# Fitting a minibinder to a transglutaminase-like domain

This site posed a mixed chemical problem: a binder had to cover exposed hydrophobic side chains on helices while accommodating the charges and loop backbone around them. The target was a transglutaminase-like domain-containing protein from Enterobacterales, possibly one domain of it. All structures and binding effects here were predicted, not measured.

Target sequence: MTDQASIPVDTPVLALATDAYSSLKNILNDNGTSDTTGTCMFASLLVCEFAHRRGMSAAVRGGNGTDDGGIFNESGGHGHYWCEVSAGEMIFYIDIAAEQFGYPSFIIKNANDVSGWPRYIPGDQVTVDEHVRITLSGGIR

Starting 63-residue minibinder: MSYLDFENEKEAILYIKAHVIAFLKYREENPDEDLEGDEGPKKMLEKMKDEYKEFVKEYLKKN

Modelled complex:
Amino acid sequence: MTDQASIPVDTPVLALATDAYSSLKNILNDNGTSDTTGTCMFASLLVCEFAHRRGMSAAVRGGNGTDDGGIFNESGGHGHYWCEVSAGEMIFYIDIAAEQFGYPSFIIKNANDVSGWPRYIPGDQVTVDEHVRITLSGGIR
Amino acid sequence: MSYLDFENEKEAILYIKAHVIAFLKYREENPDEDLEGDEGPKKMLEKMKDEYKEFVKEYLKKN
Repeated sequence: MTDQASIPVDTPVLALATDAYSSLKNILNDNGTSDTTGTCMFASLLVCEFAHRRGMSAAVRGGNGTDDGGIFNESGGHGHYWCEVSAGEMIFYIDIAAEQFGYPSFIIKNANDVSGWPRYIPGDQVTVDEHVRITLSGGIR
Repeated sequence: MSYLDFENEKEAILYIKAHVIAFLKYREENPDEDLEGDEGPKKMLEKMKDEYKEFVKEYLKKN
């Protein structure tokens, strides 16, 4: 274990997460809030778009925090969305909406890292993709 | 998987921004609702699907 924020990441992945987080916070701040509650799907889409434009494969992951994936911490499981990004041979989970669960900023975690909290467990991907599609179709395109 | 099909990053950001702003309006109008995790968009769409859709359309036209 290391004292370095527990993020064993490449510089491009850190830059990606930093830029996506800044973009989300700008949107929120411009609208009079810093509260990310409920924004995790849109936050994950933002990371995914930034990743694709930087040549990284990415997908939205998610779960309900009970019987189909989710985010897990000391208080239990919660419904959530995050982004999975492939950088070289490594896979990272990027969560720029983690503040709603009490974390100080964004989280980057190697997908194989099961040590410590929070833990991200992908749920059924067909369900995730369907929820994203339904939400975005309500907004056109 | 590509969820959006825009030529440049600014257009993609604007599209996502429009959705976030629509959701923030819903959240402000419904302060007692539990919108944790994946519940926010579901509840918003159940109550204001047409209004959400029209808000995003109008926002994108102006920006």

Each round's swaps were made on the binder and compared with the current lead, meaning the best design up to that point.

## Round 1: F6V

F6, in the binder's opening loop, hydrogen-bonded through its backbone to target R53. With F6V applied, predicted binding persisted essentially unchanged, so the starting design stayed.

Valine kept that bond, which needs no particular side chain, and touched target E49. Lost contacts at binder M1 and Y3 may have offset any gain.

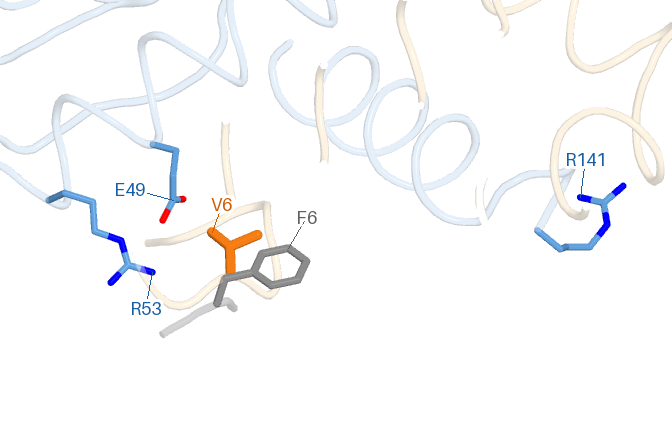
F6V near target E49, R53 and R141, with the old side chain gray, the new one orange and target residues blue. The close-ups each come from a single predicted structure, whose polar contacts are dashed; the description keeps to bonds found in a majority of the models.

## Round 2: I21L

I21, on the binder's first helix, rested against target N31. When I21L was modeled, the complex was about as stable, and the swap was set aside.

Leucine met the same residue, probably because the two isomers offer similar nonpolar bulk.

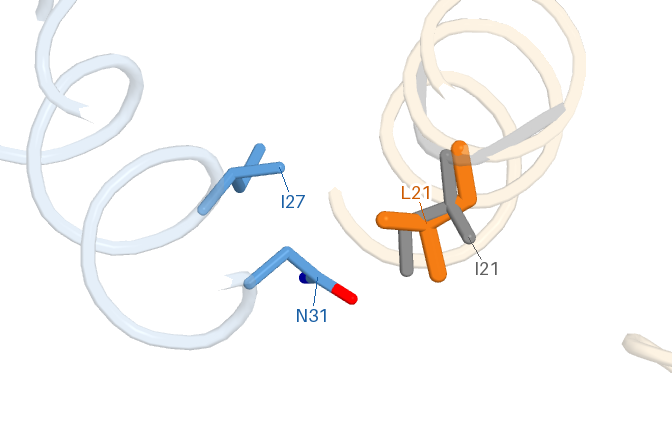
I21L beside target I27 and N31.

## Round 3: K53V

K53, on the binder's second helix, lay against target G138 and I140. Introducing K53V gave steady predicted binding, leaving the current lead in place.

Valine reached only G138, suggesting that lysine's charge and extra length added little.

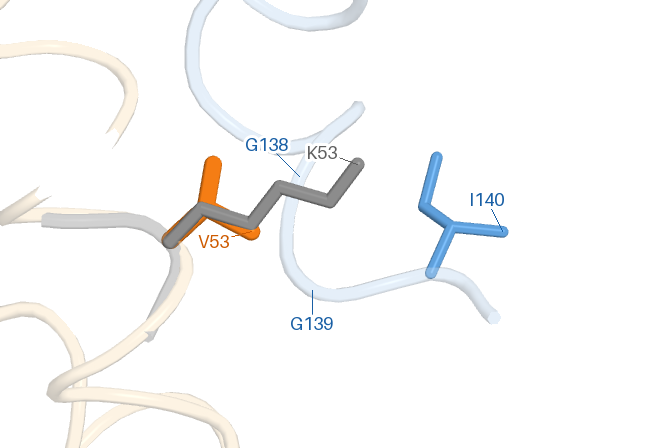
K53V with target G138, G139 and I140.

## Round 4: Y15H/G37R

First-helix Y15 hydrogen-bonded to the backbone of target L136, while loop residue G37 skimmed target G38, C40, G79, H80 and Q100. With Y15H/G37R applied, binding was predicted to weaken, and both were dropped.

Histidine traded the bond for contact with target I140. Arginine met target F101, which binder E36 no longer contacted. Either the missing bond or crowding at the former glycine could have been responsible.

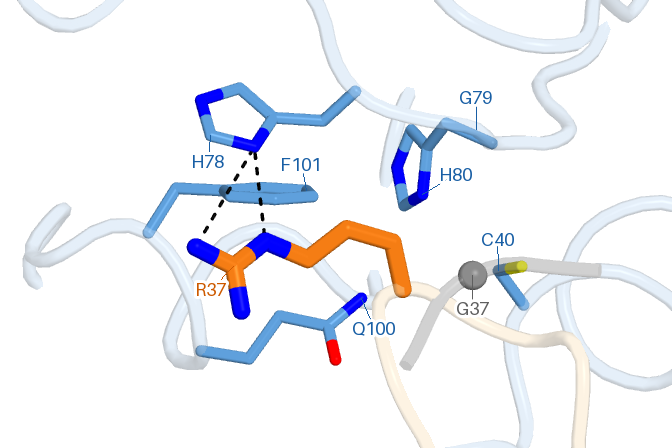
G37R among target C40, H78, G79, H80, Q100 and F101.

## Round 5: E7K/I21L/E36K/D38T

In the binder's loops, E7 bonded through its backbone to target R53, and E36 bonded to target H78 and touched F101. On its helices, I21 met target N31 and D38 met target Y81. When these swaps were modeled, the complex was stabilized, and this became the current lead.

K7 and L21 kept the old contacts, and K36 only brushed the target. T38 nestled against target G79, H80 and Y81, forming a backbone-to-backbone hydrogen bond with G79, while binder L35 formed another with target G38. Removing acidic side chains may have let this stretch settle closer, though no swap could be credited alone.

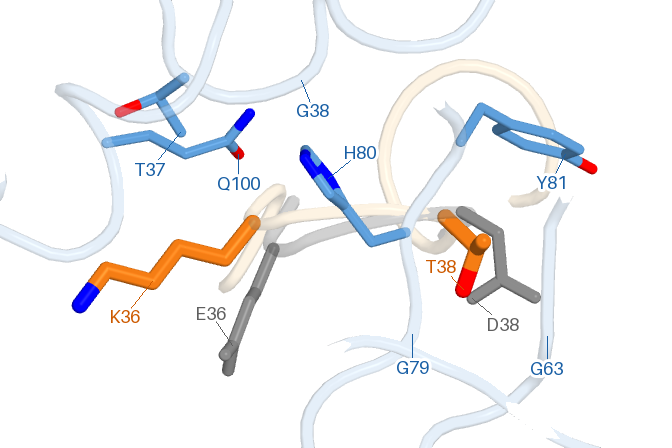
D38T and E36K with target T37, G38, G63, G79, H80, Y81 and Q100.

## Round 6: F6E

Binder F6 now touched target E49 besides bonding to R53. Introducing F6E left predicted binding steady, and it was not kept.

Glutamate retained the backbone bond but lost the E49 contact, plausibly through charge repulsion. The ring seemed dispensable.

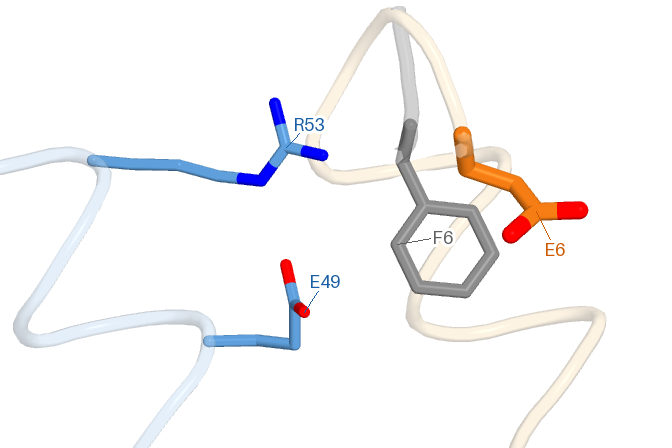
F6E beside target E49 and R53.

## Round 7: P41T/M48G

On the binder's second helix, P41 leaned on target F42, and M48 had no lasting target contact. With P41T/M48G applied, binding was predicted to strengthen, so both were carried forward.

Threonine touched target M41 as well as F42, and replacing proline may also have relaxed the helix. The contacts revealed no role for G48, but an indirect one remained possible.

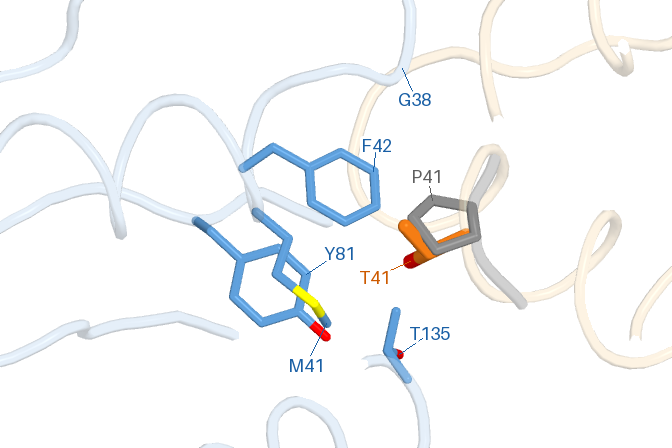
P41T with target G38, M41, F42, Y81 and T135.

## Round 8: R27N

R27 reached from the binder's first helix into a target loop, hydrogen-bonding to T33 and the backbones of D35 and T37. When R27N was modeled, the complex was strongly destabilized, and the swap was rejected.

Asparagine made no persistent contact, and binder F23 and L35 lost contacts nearby. It was probably too short to replace arginine, which carries charged hydrogen-bond donors on a long arm.

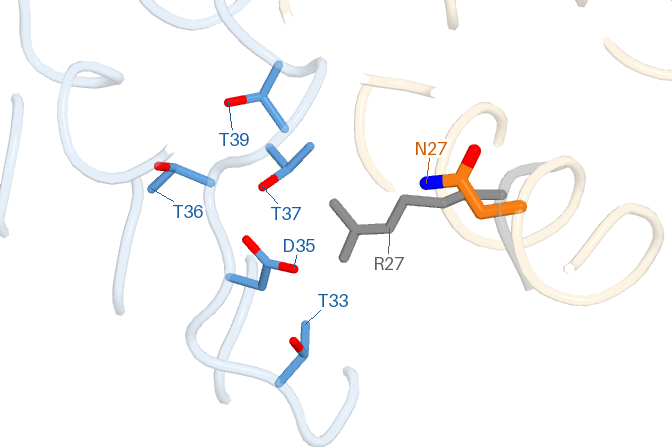
R27N facing target T33, D35, T36, T37 and T39.

## Round 9: Y15R/F23D

On the binder's first helix, Y15 now only grazed target L136 and I140, whereas F23 covered target G38, T39 and F42. Introducing Y15R/F23D gave much looser predicted binding, so neither stayed.

Arginine remained peripheral, and aspartate retained only F42. Putting a carboxylate against that hydrophobic ring was the likelier cause, although the pair was not separated.

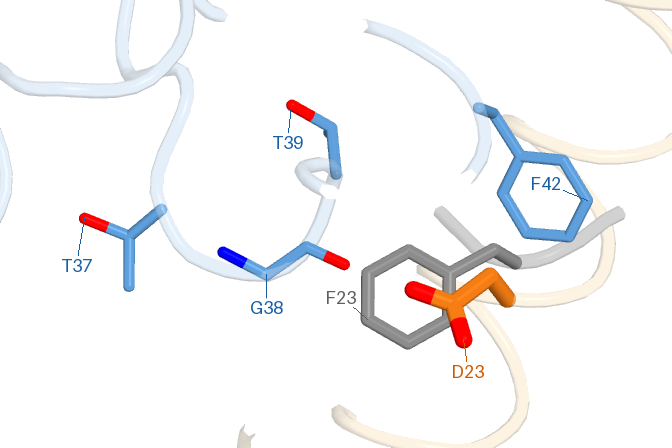
F23D against target T37, G38, T39 and F42.

## Round 10: T41I

Binder T41 sat against target M41 and F42. With T41I applied, binding was expected to hold roughly level, and threonine stayed.

Isoleucine also reached target T135, but binder L35 lost its backbone bond to target G38. The effects may have canceled.

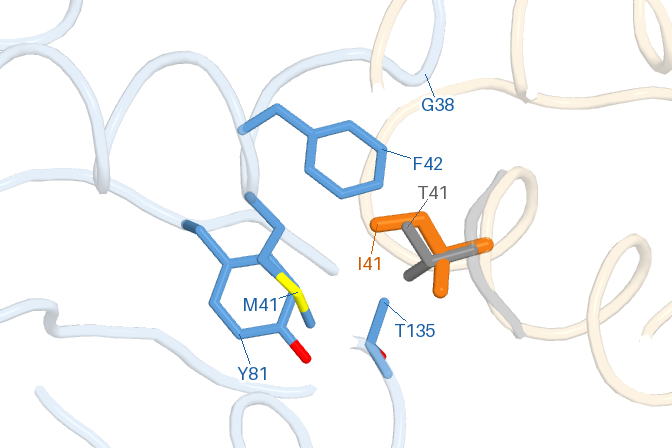
T41I with target G38, M41, F42, Y81 and T135.

## Round 11: Y3V

Y3, in the binder's opening loop, hydrogen-bonded to target D129 and touched V132. When Y3V was modeled, the complex's stability was largely unaffected, and the current lead stood.

Valine merely skimmed target E49 and L136. The contacts did not explain why losing tyrosine cost so little.

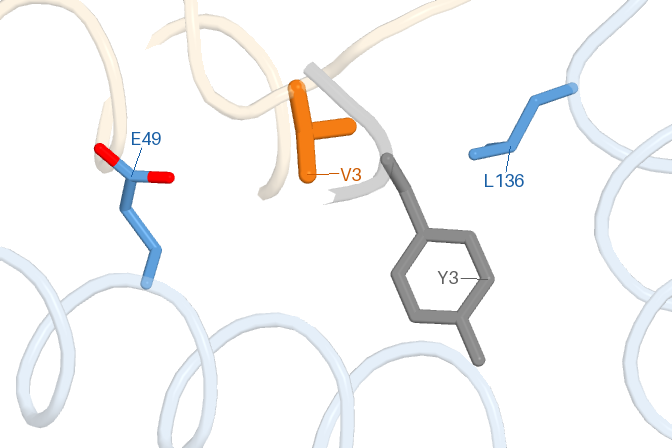
Y3V near target E49 and L136, with the old binder laid onto the new pose.

## Round 12: N8W/E9D/R27A/G37T

Binder loop residues N8 and G37 bonded through their backbones to target R53 and Q100, respectively. First-helix E9 touched target F50 and R53 and formed a salt bridge with R54, while R27 held the target's T33–T37 loop. Introducing these swaps gave far looser predicted binding, and all were discarded.

The binder adopted a different pose, with W8 at target D35 and T37, and A27 at target E49 and R53. Its D9 and T37 made little or no contact. Losing polar anchors at both ends of the helix plausibly allowed the rearrangement.

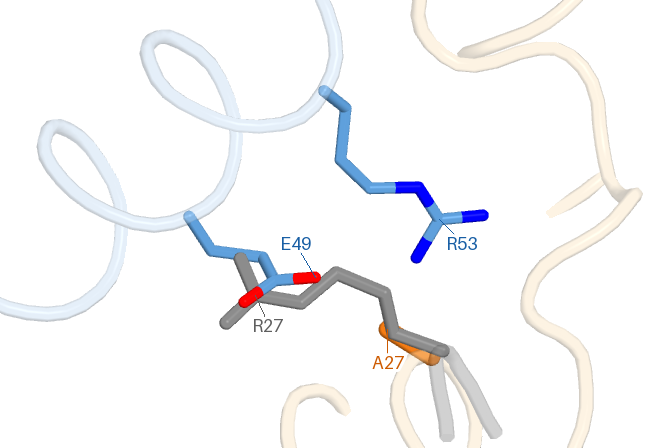
R27A near target E49 and R53, with the old binder overlaid on the new pose.

## Round 13: F6V

Binder F6 still touched target E49 and bonded through its backbone to R53. With F6V applied in this background, binding was predicted to strengthen, and valine joined the current lead.

Valine preserved both interactions, while binder Y3 gained contact with target C48 and A59 and a hydrogen bond to the V60 backbone. The smaller residue may have let the loop reseat. Since the same swap was neutral in round 1, its benefit apparently depended on the intervening changes.

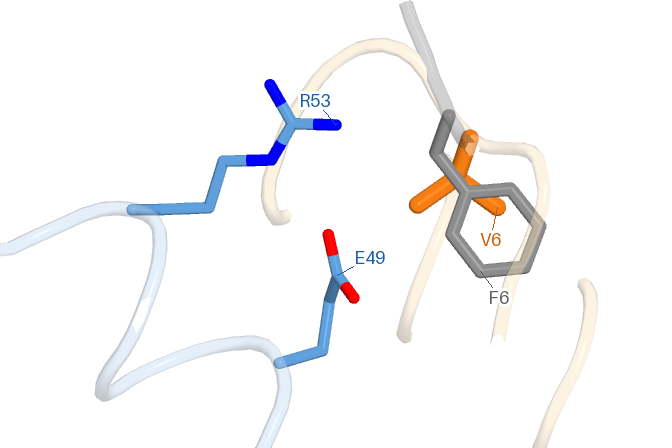
F6V beside target E49 and R53.

## Round 14: Y52Q

Second-helix Y52 lay against target F42 and T135 and hydrogen-bonded to the T135 backbone. When Y52Q was modeled, the complex was destabilized, so tyrosine stayed.

Glutamine scarcely reached T135. It probably lacked the length and aromatic surface to do either job, and added bonds from binder R27 did not compensate.

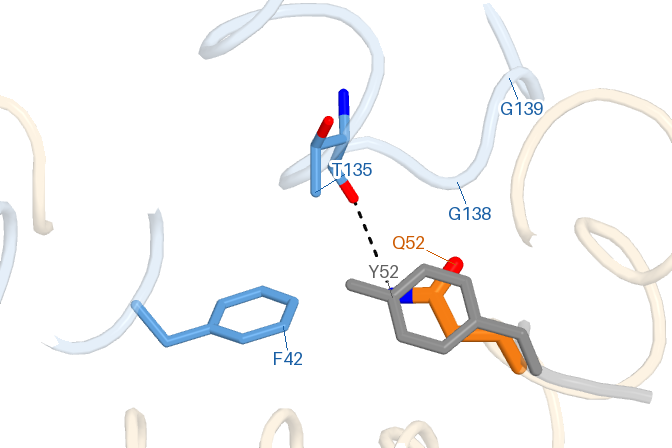
Y52Q with target F42, T135, G138 and G139.

## Round 15: I16F/R27W/K36S/K53I

On the binder's first helix, I16 touched target F42 and L46, and R27 bonded to the target backbone at D35 and T37. Binder K36 and K53 met target F101 and G138, respectively. Introducing the set gave much looser predicted binding, and it was dropped.

The pose shifted. F16 met target L45, L46 and E49, W27 lay on target T37 and G38 without hydrogen bonds, S36 disengaged, and I53 kept target G138. Losing arginine was a likely contributor given round 8, though extra bulk at position 16 may also have mattered.

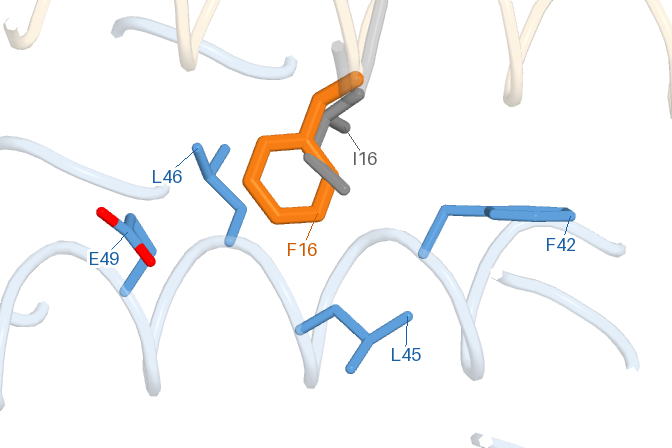
I16F among target F42, L45, L46 and E49.

## Round 16: K36D/T38I

Binder K36 touched target F101, while T38 contacted target G79, H80 and Y81 and shared a backbone bond with G79. With K36D/T38I applied, binding was predicted to weaken sharply, and neither was kept.

Aspartate only grazed target T37 and Q100. Isoleucine reached target H131 but lost H80 and the backbone bond. Either the negative charge or the lost bond could have hurt.

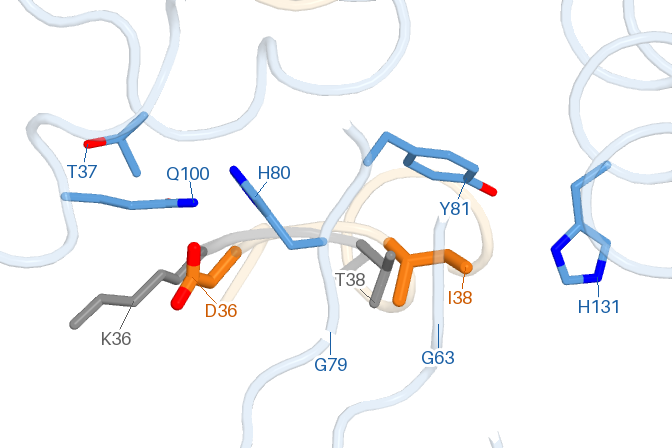
T38I and K36D with target T37, G63, G79, H80, Y81, Q100 and H131.

## Round 17: K36E

K36E restored the starting residue in the binder's connecting loop, where lysine rested on target F101. When it was modeled, the complex was strongly destabilized, and lysine stayed.

Glutamate touched target G79 instead, without recovering its original bond to H78, and binder E9, F23 and L24 lost contacts. This isolated position 36 and suggested that an acid there unsettled the wider interface, although lysine had no salt bridge to explain the preference.

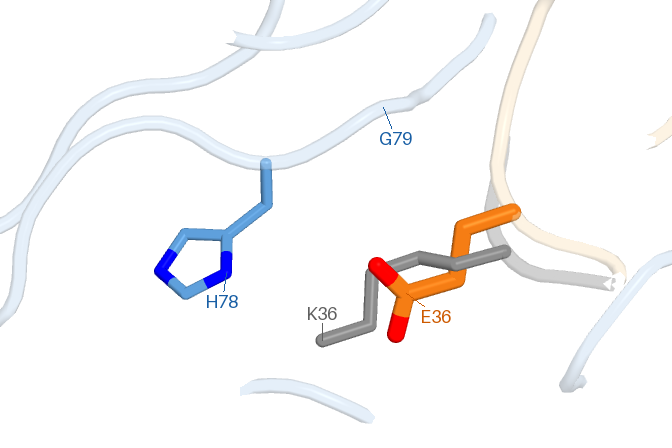
K36E near target H78 and G79, with the old binder laid onto the new pose.

## Final design: F6V/E7K/I21L/E36K/D38T/P41T/M48G

The round 13 design was the best overall, predicted to bind far better than the start, with a confidently modeled interface.

Final sequence: MSYLDVKNEKEAILYIKAHVLAFLKYREENPDEDLKGTEGTKKMLEKGKDEYKEFVKEYLKKN

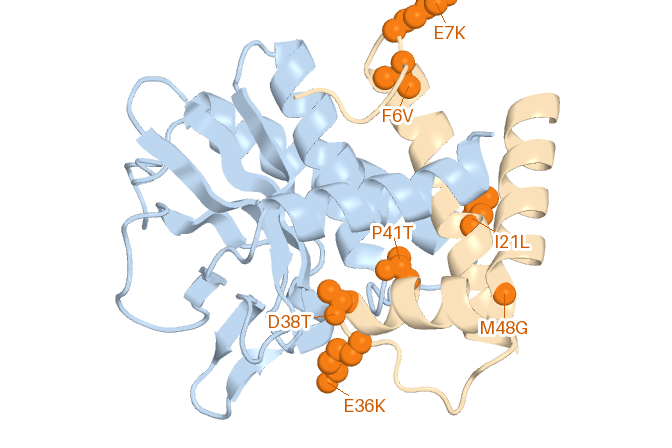
The final complex, with the target pale blue, the binder pale orange and side chains that differ from the start as orange spheres.

## What this target wants

The predictions favored a hydrophobic face around target F42, supplied by binder I16, V20, F23 and Y52, with H19 and T41 alongside. At position 52, tyrosine offered both a ring and a hydrogen bond. Polar anchors flanked that face: binder R27 bonded to the target's loop backbone, and binder E9, never tested alone, paired with target R54.

The models also preferred lysine at binder position 36, accompanied by glycine at 37 and threonine at 38, and valine at 6 in the later background. Positions 3, 21 and 53 tolerated the alternatives tried, as did 41 with isoleucine.

The predictions argued most clearly against replacing R27, putting an acid at 36 or exchanging Y52 for glutamine, and probably also against placing a charge at 23.